Minibinder substitutions against Activator of Hsp90 ATPase homolog 1-like protein

The target is Activator of Hsp90 ATPase homolog 1-like protein from Bacteroidota.

Target sequence: MKTLQFTKEIKAPIKKVWDVLWNENTYSKWTSAFNPEGESTMQSDWQVGGKTLFVDNKGNGMVSTIKTKNDPYEIVFEHLGEIMDGKEDTTSEKVKAWAGSLEEYHLSENNGITTLKASVQIGEEWGDMMTNGFTVGLETVRKLSEQ

Starting binder sequence: SLIEELREEIKRELAEALKIAKKVAKKIDEEGKNKETSQILFDAFQRYRKYKNKAEEYLGGRIEEDEELKNLLKESFDTFHDHNPGPVFFFFMR

Predicted complex (target, then binder):
């Protein structure tokens, strides 16, 4: 496991960038960099220690929790396992290999410019594909925020 | 019919992606992951995902009535999931 980090300078207010990141409509647009033909959603109670699901249109995907939330400055997701056919798995050996991995978004604003720092913990062999996905995805966040 | 032609195209494409995935998965099991095998697996995964999405969009319930297609989808999912359990697999299933 390694941590990948990305930084984006966005000429827009911090609250606008935050909305683009997490609003259902714009979330699907910037995350499409990872799955252009798919439909995916984030289903979250938006509570620290609560449940957040990153799922496809069949409800299959990743079970996570929010570890930190301080709107509009930061949110940290901790990935706990998977949900398949309505059944959660956060305890199997397969899941234990990657459970606890973090996905983080940190924002700050200075002189009308928002600095967005994203980071993810992933297997090193996937670095190029993840870098491309975040590079394209965060450029979409910038474009939607600055329009 | 156009639906039948699409179903056969989907099955052909899923079978080809699965063939590639199984071959590279065996190499990964024997030699471990590296950048080349990860790229081949990822390219096959993107092909699988494209036609999985087409199947869901255009065939819907017909998937459950086609045993070959159902098996292709299940075996494909298992192969990709077993060789990339997360979190990367789920980023690209978003």
């Amino acid at each position: 496991m390694k941590t990948l980090q990305f930084t984006k300078e966005i000429k827009a207010p911090i609250k606008k960038v935050w909305d683009v990141l997490w609003n259902e409509n714009t979330y699907s647009k910037w995350t499409s960099a990872f799955n252009p033909e798919g439909e995916s959603t984030m289903q979250s109670d938006w509570q620290v220690g609560g449940k957040t699901l990153f799922v496809d249109n069949k409800g299959n995907g990743m079970v996570s929790t929010i570890k930190t939330k301080n709107d509009p400055y930061e949110i940290v997701f901790e990935h706990l396992g998977e949900i398949m056919d309505g059944k959660e798995d956060t305890t199997s050996e397969k899941v234990k290999a990657w459970a606890g991995s973090l996905e983080e978004y940190h924002l700050s604003e200075n002189n009308g410019i928002t600095t967005l720092k994203a980071s993810v913990q992933i297997g090193e062999e996937w670095g190029d594909m993840m870098t491309n996905g975040f590079t394209v995805g965060l450029e979409t966040v910038r474009k939607l925020s600055e329009q | 019919s156009l639906i039948e032609e699409l179903r056969e195209e989907i099955k052909r494409e899923l079978a080809e992606a699965l063939k590639i995935a199984k071959k590279v998965a065996k190499k990964i099991d024997e030699e471990g992951k590296n950048k080349e095998t990860s790229q081949i697996l990822f390219d096959a995964f993107q092909r699988y995902r494209k036609y999985k999405n087409k199947a869901e969009e255009y065939l819907g319930g017909r998937i459950e009535e086609d045993e070959e297609l159902k098996n292709l989808l299940k075996e494909s999912f298992d192969t990709f999931h077993d060789h990339n359990p997360g979190p990367v697999f789920f980023f690209f299933m978003r």

All structures and binding outcomes here are computational predictions, and none has been measured.

1. Q: What do Gly86→Pro and Val88→Leu do in binder helix 5? A: Predicted affinity is about the same, so the start remains the running best. Proline rests more fully against target Trp98, while leucine keeps target Ile122 and Trp126 but loses Met130. These changes may offset each other.

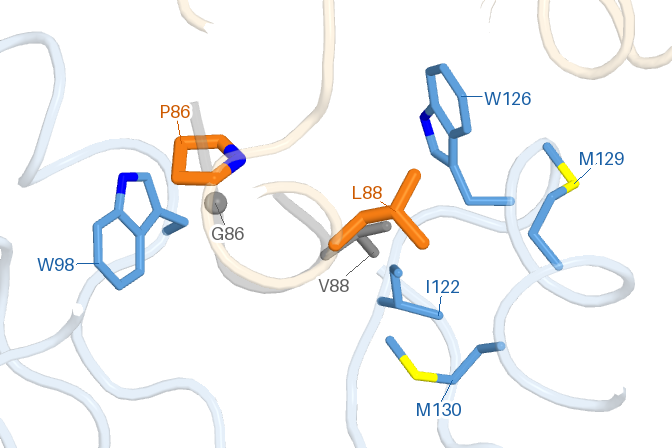
Val88→Leu and Gly86→Pro (old side chains gray, new orange) with target Trp98, Ile122 and Trp126 (blue). Each close-up shows one of several predicted models, with close polar atoms joined by dashes; some don't hold up in repeat predictions, and the text doesn't count them.

2. Q: How does Lys35→Gln in binder helix 2 fare? A: The predicted effect is neutral, and lysine stays. Uncharged glutamine gives up the salt bridge to target Asp128, suggesting that this pair contributes little.

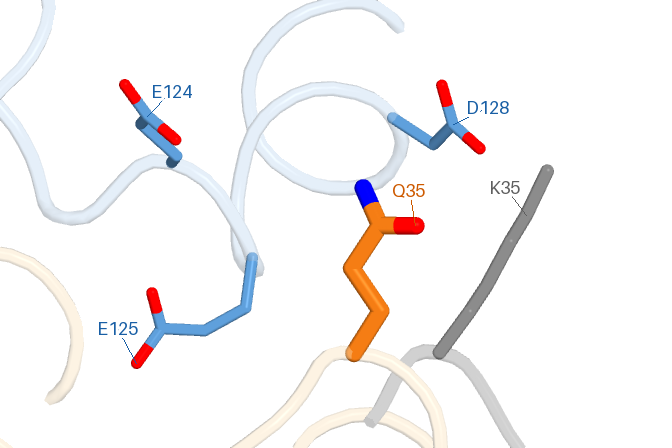
Lys35→Gln with target Glu124, Glu125 and Asp128.

3. Q: What follows from Lys52→Asn in binder helix 2 and Pro85→Glu in a loop? A: Predicted affinity holds steady, and neither is kept. Asparagine loses the salt bridge to target Asp56. Position 85 stays marginal, grazing target Gly123 and Trp126 instead of Trp98.

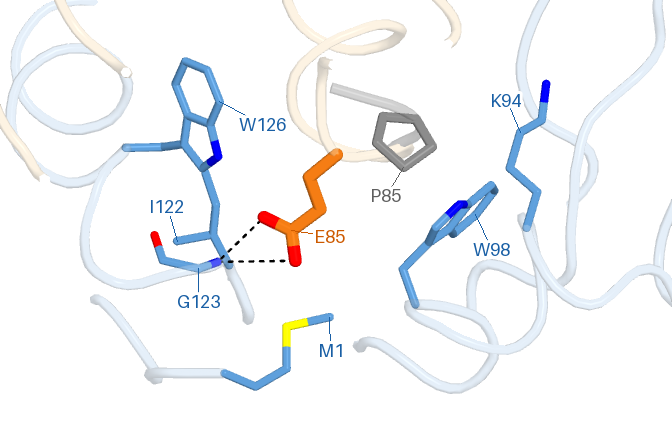
Pro85→Glu with target Trp98, Gly123 and Trp126.

4. Q: What does Ser38→Ala do in binder helix 2? A: It is expected to enhance affinity and joins the running best. Alanine keeps serine's contact with target Glu125 and adds Trp126, which binder Lys33 now also meets. A methyl group probably suits this aromatic surface better than a hydroxyl.

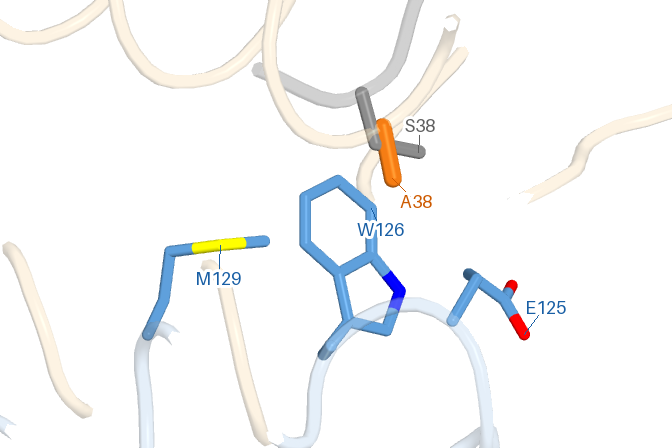
Ser38→Ala with target Glu125, Trp126 and Met129.

5. Q: How do Arg49→Thr in helix 2 and Arg94→His at the binder's C-terminus fare? A: The predicted loss is large, and both arginines stay. Binder Arg49 normally hydrogen-bonds to the target Phe34 backbone, while binder Arg94 meets target Asn35 and Phe54 and pairs with Glu103. Shorter, largely neutral residues may not sustain these contacts, but the variant cannot be placed reliably, leaving the cause uncertain.

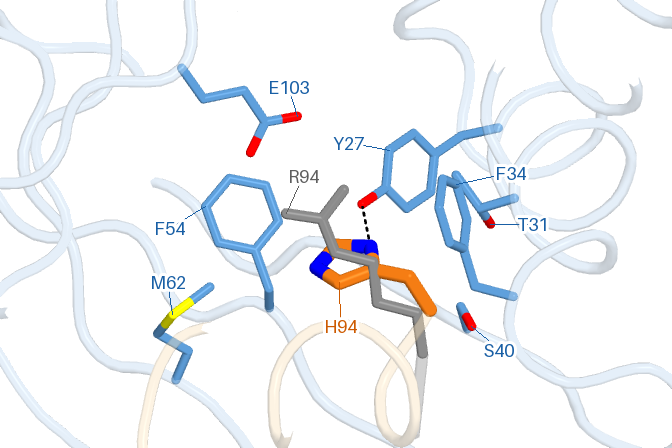
Arg94→His with target Tyr27, Phe54 and Glu103.

6. Q: What about Gln39→Asn in binder helix 2 with Gly86→Pro? A: Predicted affinity decreases, so both are dropped. Position 39 only brushes target Met129 either way. Proline settles against target Lys94 and Trp98, but salt bridges from binder Asp82 to target Lys94 and binder Lys33 to target Glu125 disappear. Proline is tolerated in trial 1, so it cannot simply take the blame.

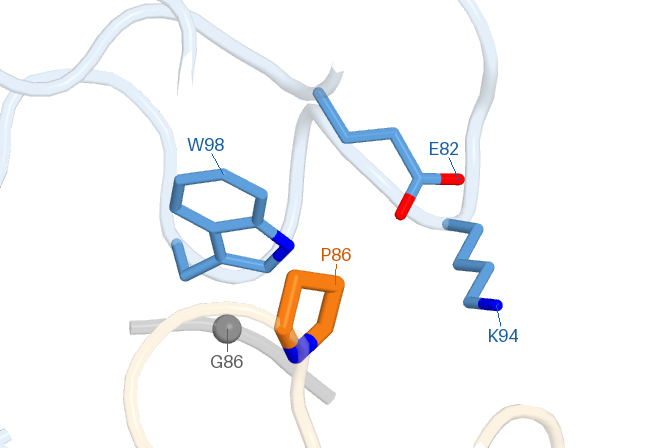
Gly86→Pro with target Glu82, Lys94 and Trp98.

7. Q: What happens with Phe92→Ile in binder helix 5 and Arg94→Ile? A: The predicted effect is negative, and the running best stands. Binder Ile92 loses the ring's packing against target Phe34, Met129 and Met130. Binder Ile94 finds target Ser40, Val55 and Asp56 but forfeits Phe54 and the Glu103 salt bridge. Either substitution could be responsible.

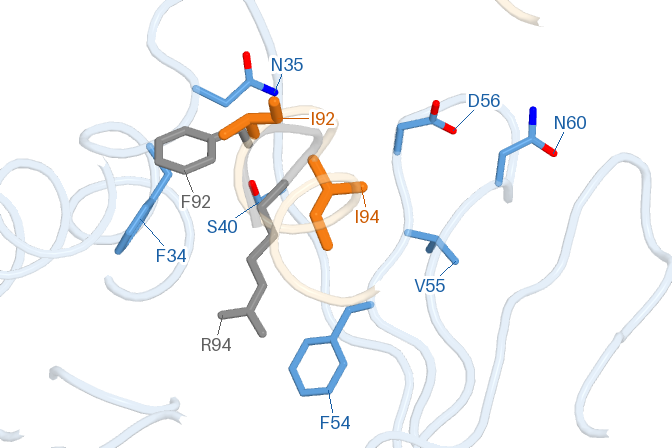
Arg94→Ile and Phe92→Ile with target Phe34, Asn35, Phe54 and Asp56.

8. Q: How does Val88→Trp in binder helix 5 compare? A: It is expected to reduce affinity, so valine stays. Both side chains lie against target Ile122 and Trp126, so the contacts do not explain the result. With leucine tolerated in trial 1, tryptophan may simply be too bulky.

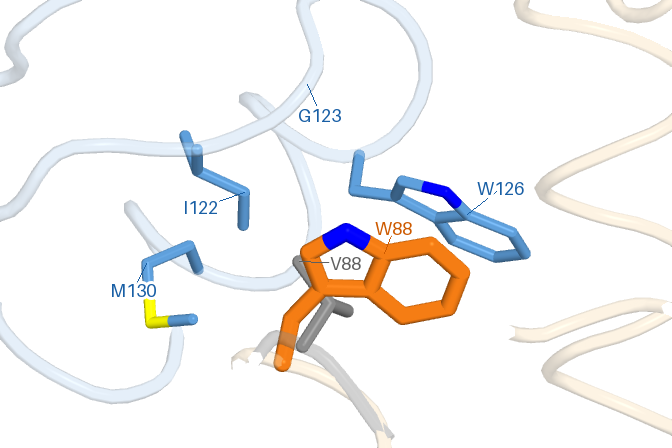
Val88→Trp with target Ile122, Trp126 and Met130.

9. Q: What comes of Lys33→Ser in a binder loop and Phe90→Trp in helix 5? A: The predicted gain is large, and both enter the running best. Serine replaces the salt bridge to target Glu125 with a hydrogen bond and leaves Trp126. Tryptophan keeps target Gly61, Met62 and Met84, trades Trp98 for Asn60, and hydrogen-bonds to Glu82, plausibly through the ring NH that phenylalanine lacks. This trial cannot divide the credit.

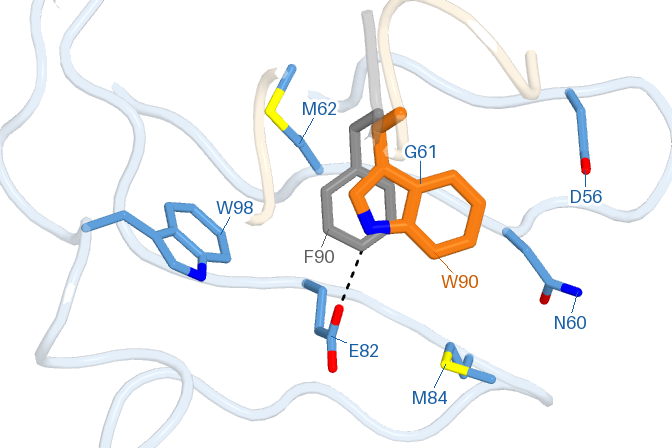
Phe90→Trp with target Asn60, Met62, Glu82 and Met84.

10. Q: How does the binder respond to Ser33→Tyr and Gly86→Phe? A: Predicted affinity decreases, and neither is kept. Tyrosine lies against target Glu125 and Trp126 without serine's hydrogen bond. Phenylalanine reaches far beyond glycine, contacting target Met62, His79, Val95, Trp98 and their neighbors, but binder His81 and Asn84 lose packing. The added bulk may displace nearby residues.

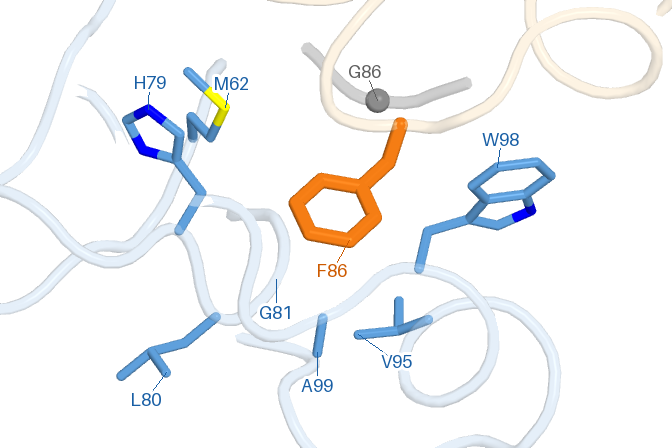
Gly86→Phe with target Met62, His79, Val95 and Trp98.

11. Q: What do Asn84→Met in a binder loop and Phe91→Thr in helix 5 do? A: The predicted effect is positive, and both are carried forward. Methionine, like asparagine, touches target Trp126. Threonine keeps target Phe34 but gives up Met62, Glu103, Met130 and Phe134. Meanwhile, binder Arg94 gains backbone-to-backbone hydrogen bonds with target Glu39 and Ser40, suggesting that the tail settles differently.

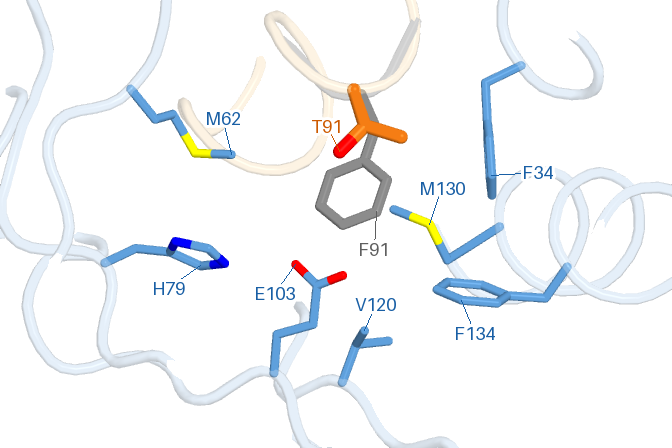
Phe91→Thr with target Phe34, Met62, Glu103 and Phe134.

12. Q: What does the binder reversal Thr91→Phe do alone? A: It brings a predicted loss, so threonine stays. The ring regains its broad packing and binder Arg94 pairs with target Glu103, but the backbone bonds to target Glu39 and Ser40 vanish. This isolates a benefit of threonine, probably in allowing those bonds.

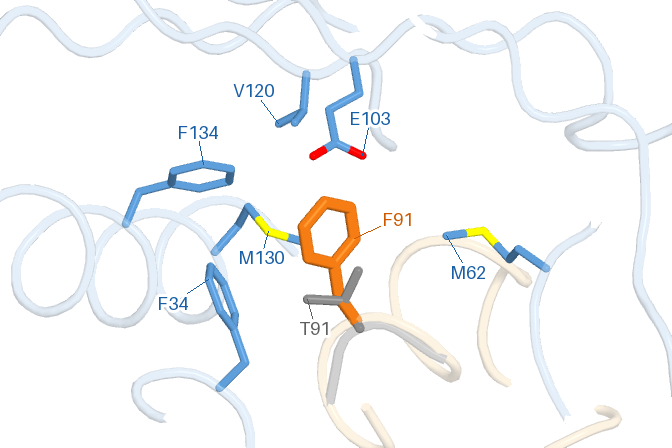
Thr91→Phe with target Phe34, Glu103, Val120 and Met130.

13. Q: What about His81→Arg in binder helix 4 with Trp90→Phe? A: Predicted affinity hardly moves, leaving the running best unchanged. Arginine swaps histidine's hydrogen bond to target Glu82 for a salt bridge but approaches the target's positive Lys94. Phenylalanine loses tryptophan's hydrogen bond to target Glu82. Arginine may compensate, or tryptophan may matter little on its own.

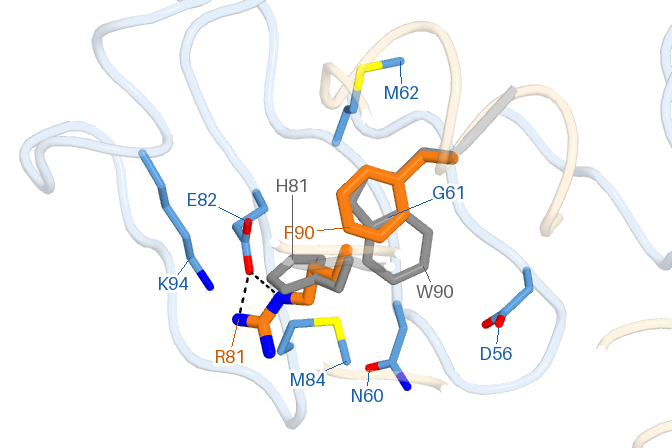
Trp90→Phe and His81→Arg with target Glu82, Met84 and Lys94.

14. Q: How do binder substitutions Ser33→Thr and Phe92→Val fare? A: They are expected to reduce affinity and are dropped. Threonine touches target Glu125 and Trp126 but lacks serine's hydrogen bond. Valine's backbone bonds to target Asn35, yet its side chain no longer covers Phe34, Met129 and Met130. This echoes trial 7, though neither trial isolates position 92.

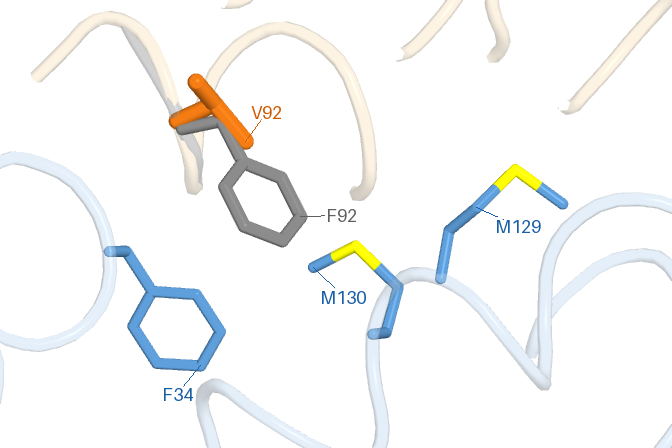
Phe92→Val with target Phe34, Met129 and Met130.

15. Q: What follows from Ser33→Asn together with Asn53→Tyr in binder helix 2? A: No clear change in affinity is predicted, and neither is adopted. Asparagine touches target Glu125 without serine's hydrogen bond, while position 53 switches its hydrogen bond from target Glu37 to Asn35. These polar contacts appear replaceable.

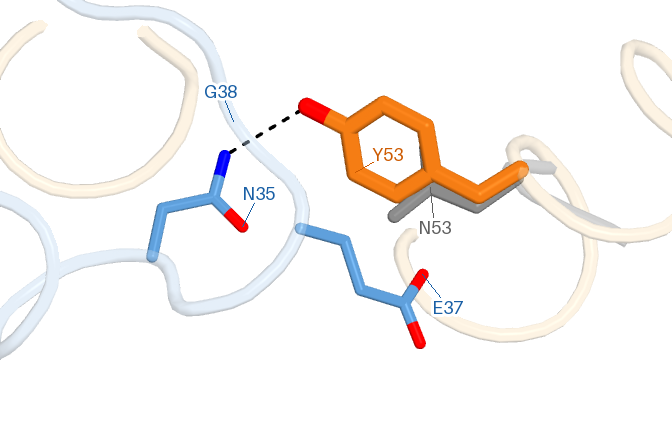
Asn53→Tyr with target Asn35, Glu37 and Gly38.

16. Q: What comes of Glu56→His in binder helix 2 and Arg94→Lys? A: Predicted affinity stays level, and the running best stands. Histidine loses the salt bridge to target Lys58, but binder Lys52 also stops crowding that like charge. Lysine at 94 loses the bond to target Tyr27 yet still bonds to Glu39 and Ser40 and rests on Phe54, apparently standing in for arginine.

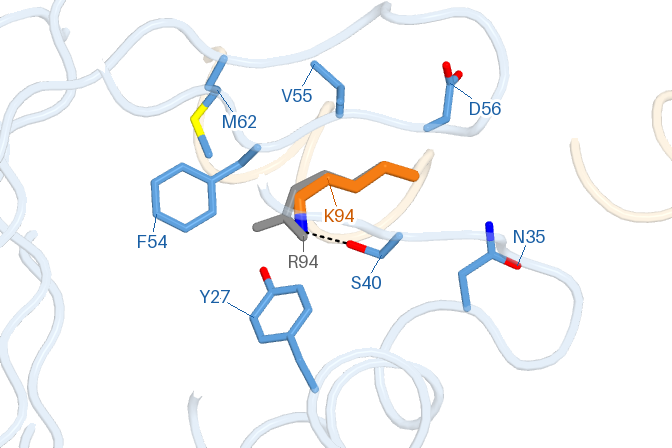
Arg94→Lys with target Tyr27, Ser40, Phe54 and Asp56.

The overall best comes from trial 11 and carries Lys33→Ser, Ser38→Ala, Asn84→Met, Phe90→Trp and Phe91→Thr, with a confidently modelled interface and a large predicted gain over the start.

Final binder sequence: SLIEELREEIKRELAEALKIAKKVAKKIDEEGSNKETAQILFDAFQRYRKYKNKAEEYLGGRIEEDEELKNLLKESFDTFHDHMPGPVFWTFMR

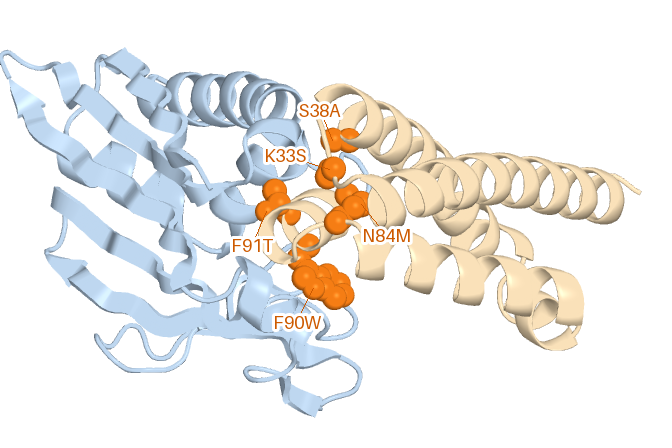
The final complex, with the target pale blue, the binder pale orange and side chains that differ from the start as orange spheres.

The predictions favor an interface built around binder helix 5 and its flanking loops: Pro87 against target Trp98, a modest aliphatic residue at 88 against target Trp126, an aromatic at 90 beside target Met62 and Glu82, and probably phenylalanine at 92 over target Phe34, Met129 and Met130. Threonine is preferred to phenylalanine at 91, alongside a long, positive residue at 94.

Elsewhere on the binder, they favor alanine at 38 against target Trp126 and, less certainly, a small polar residue at 33 and arginine at 49. The salt bridges from binder positions 35, 52 and 56 appear dispensable. The predictions argue against tryptophan at 88 and, from paired substitutions only, against a bulky ring at 86, shrinking 92, or replacing both arginines with shorter, neutral residues.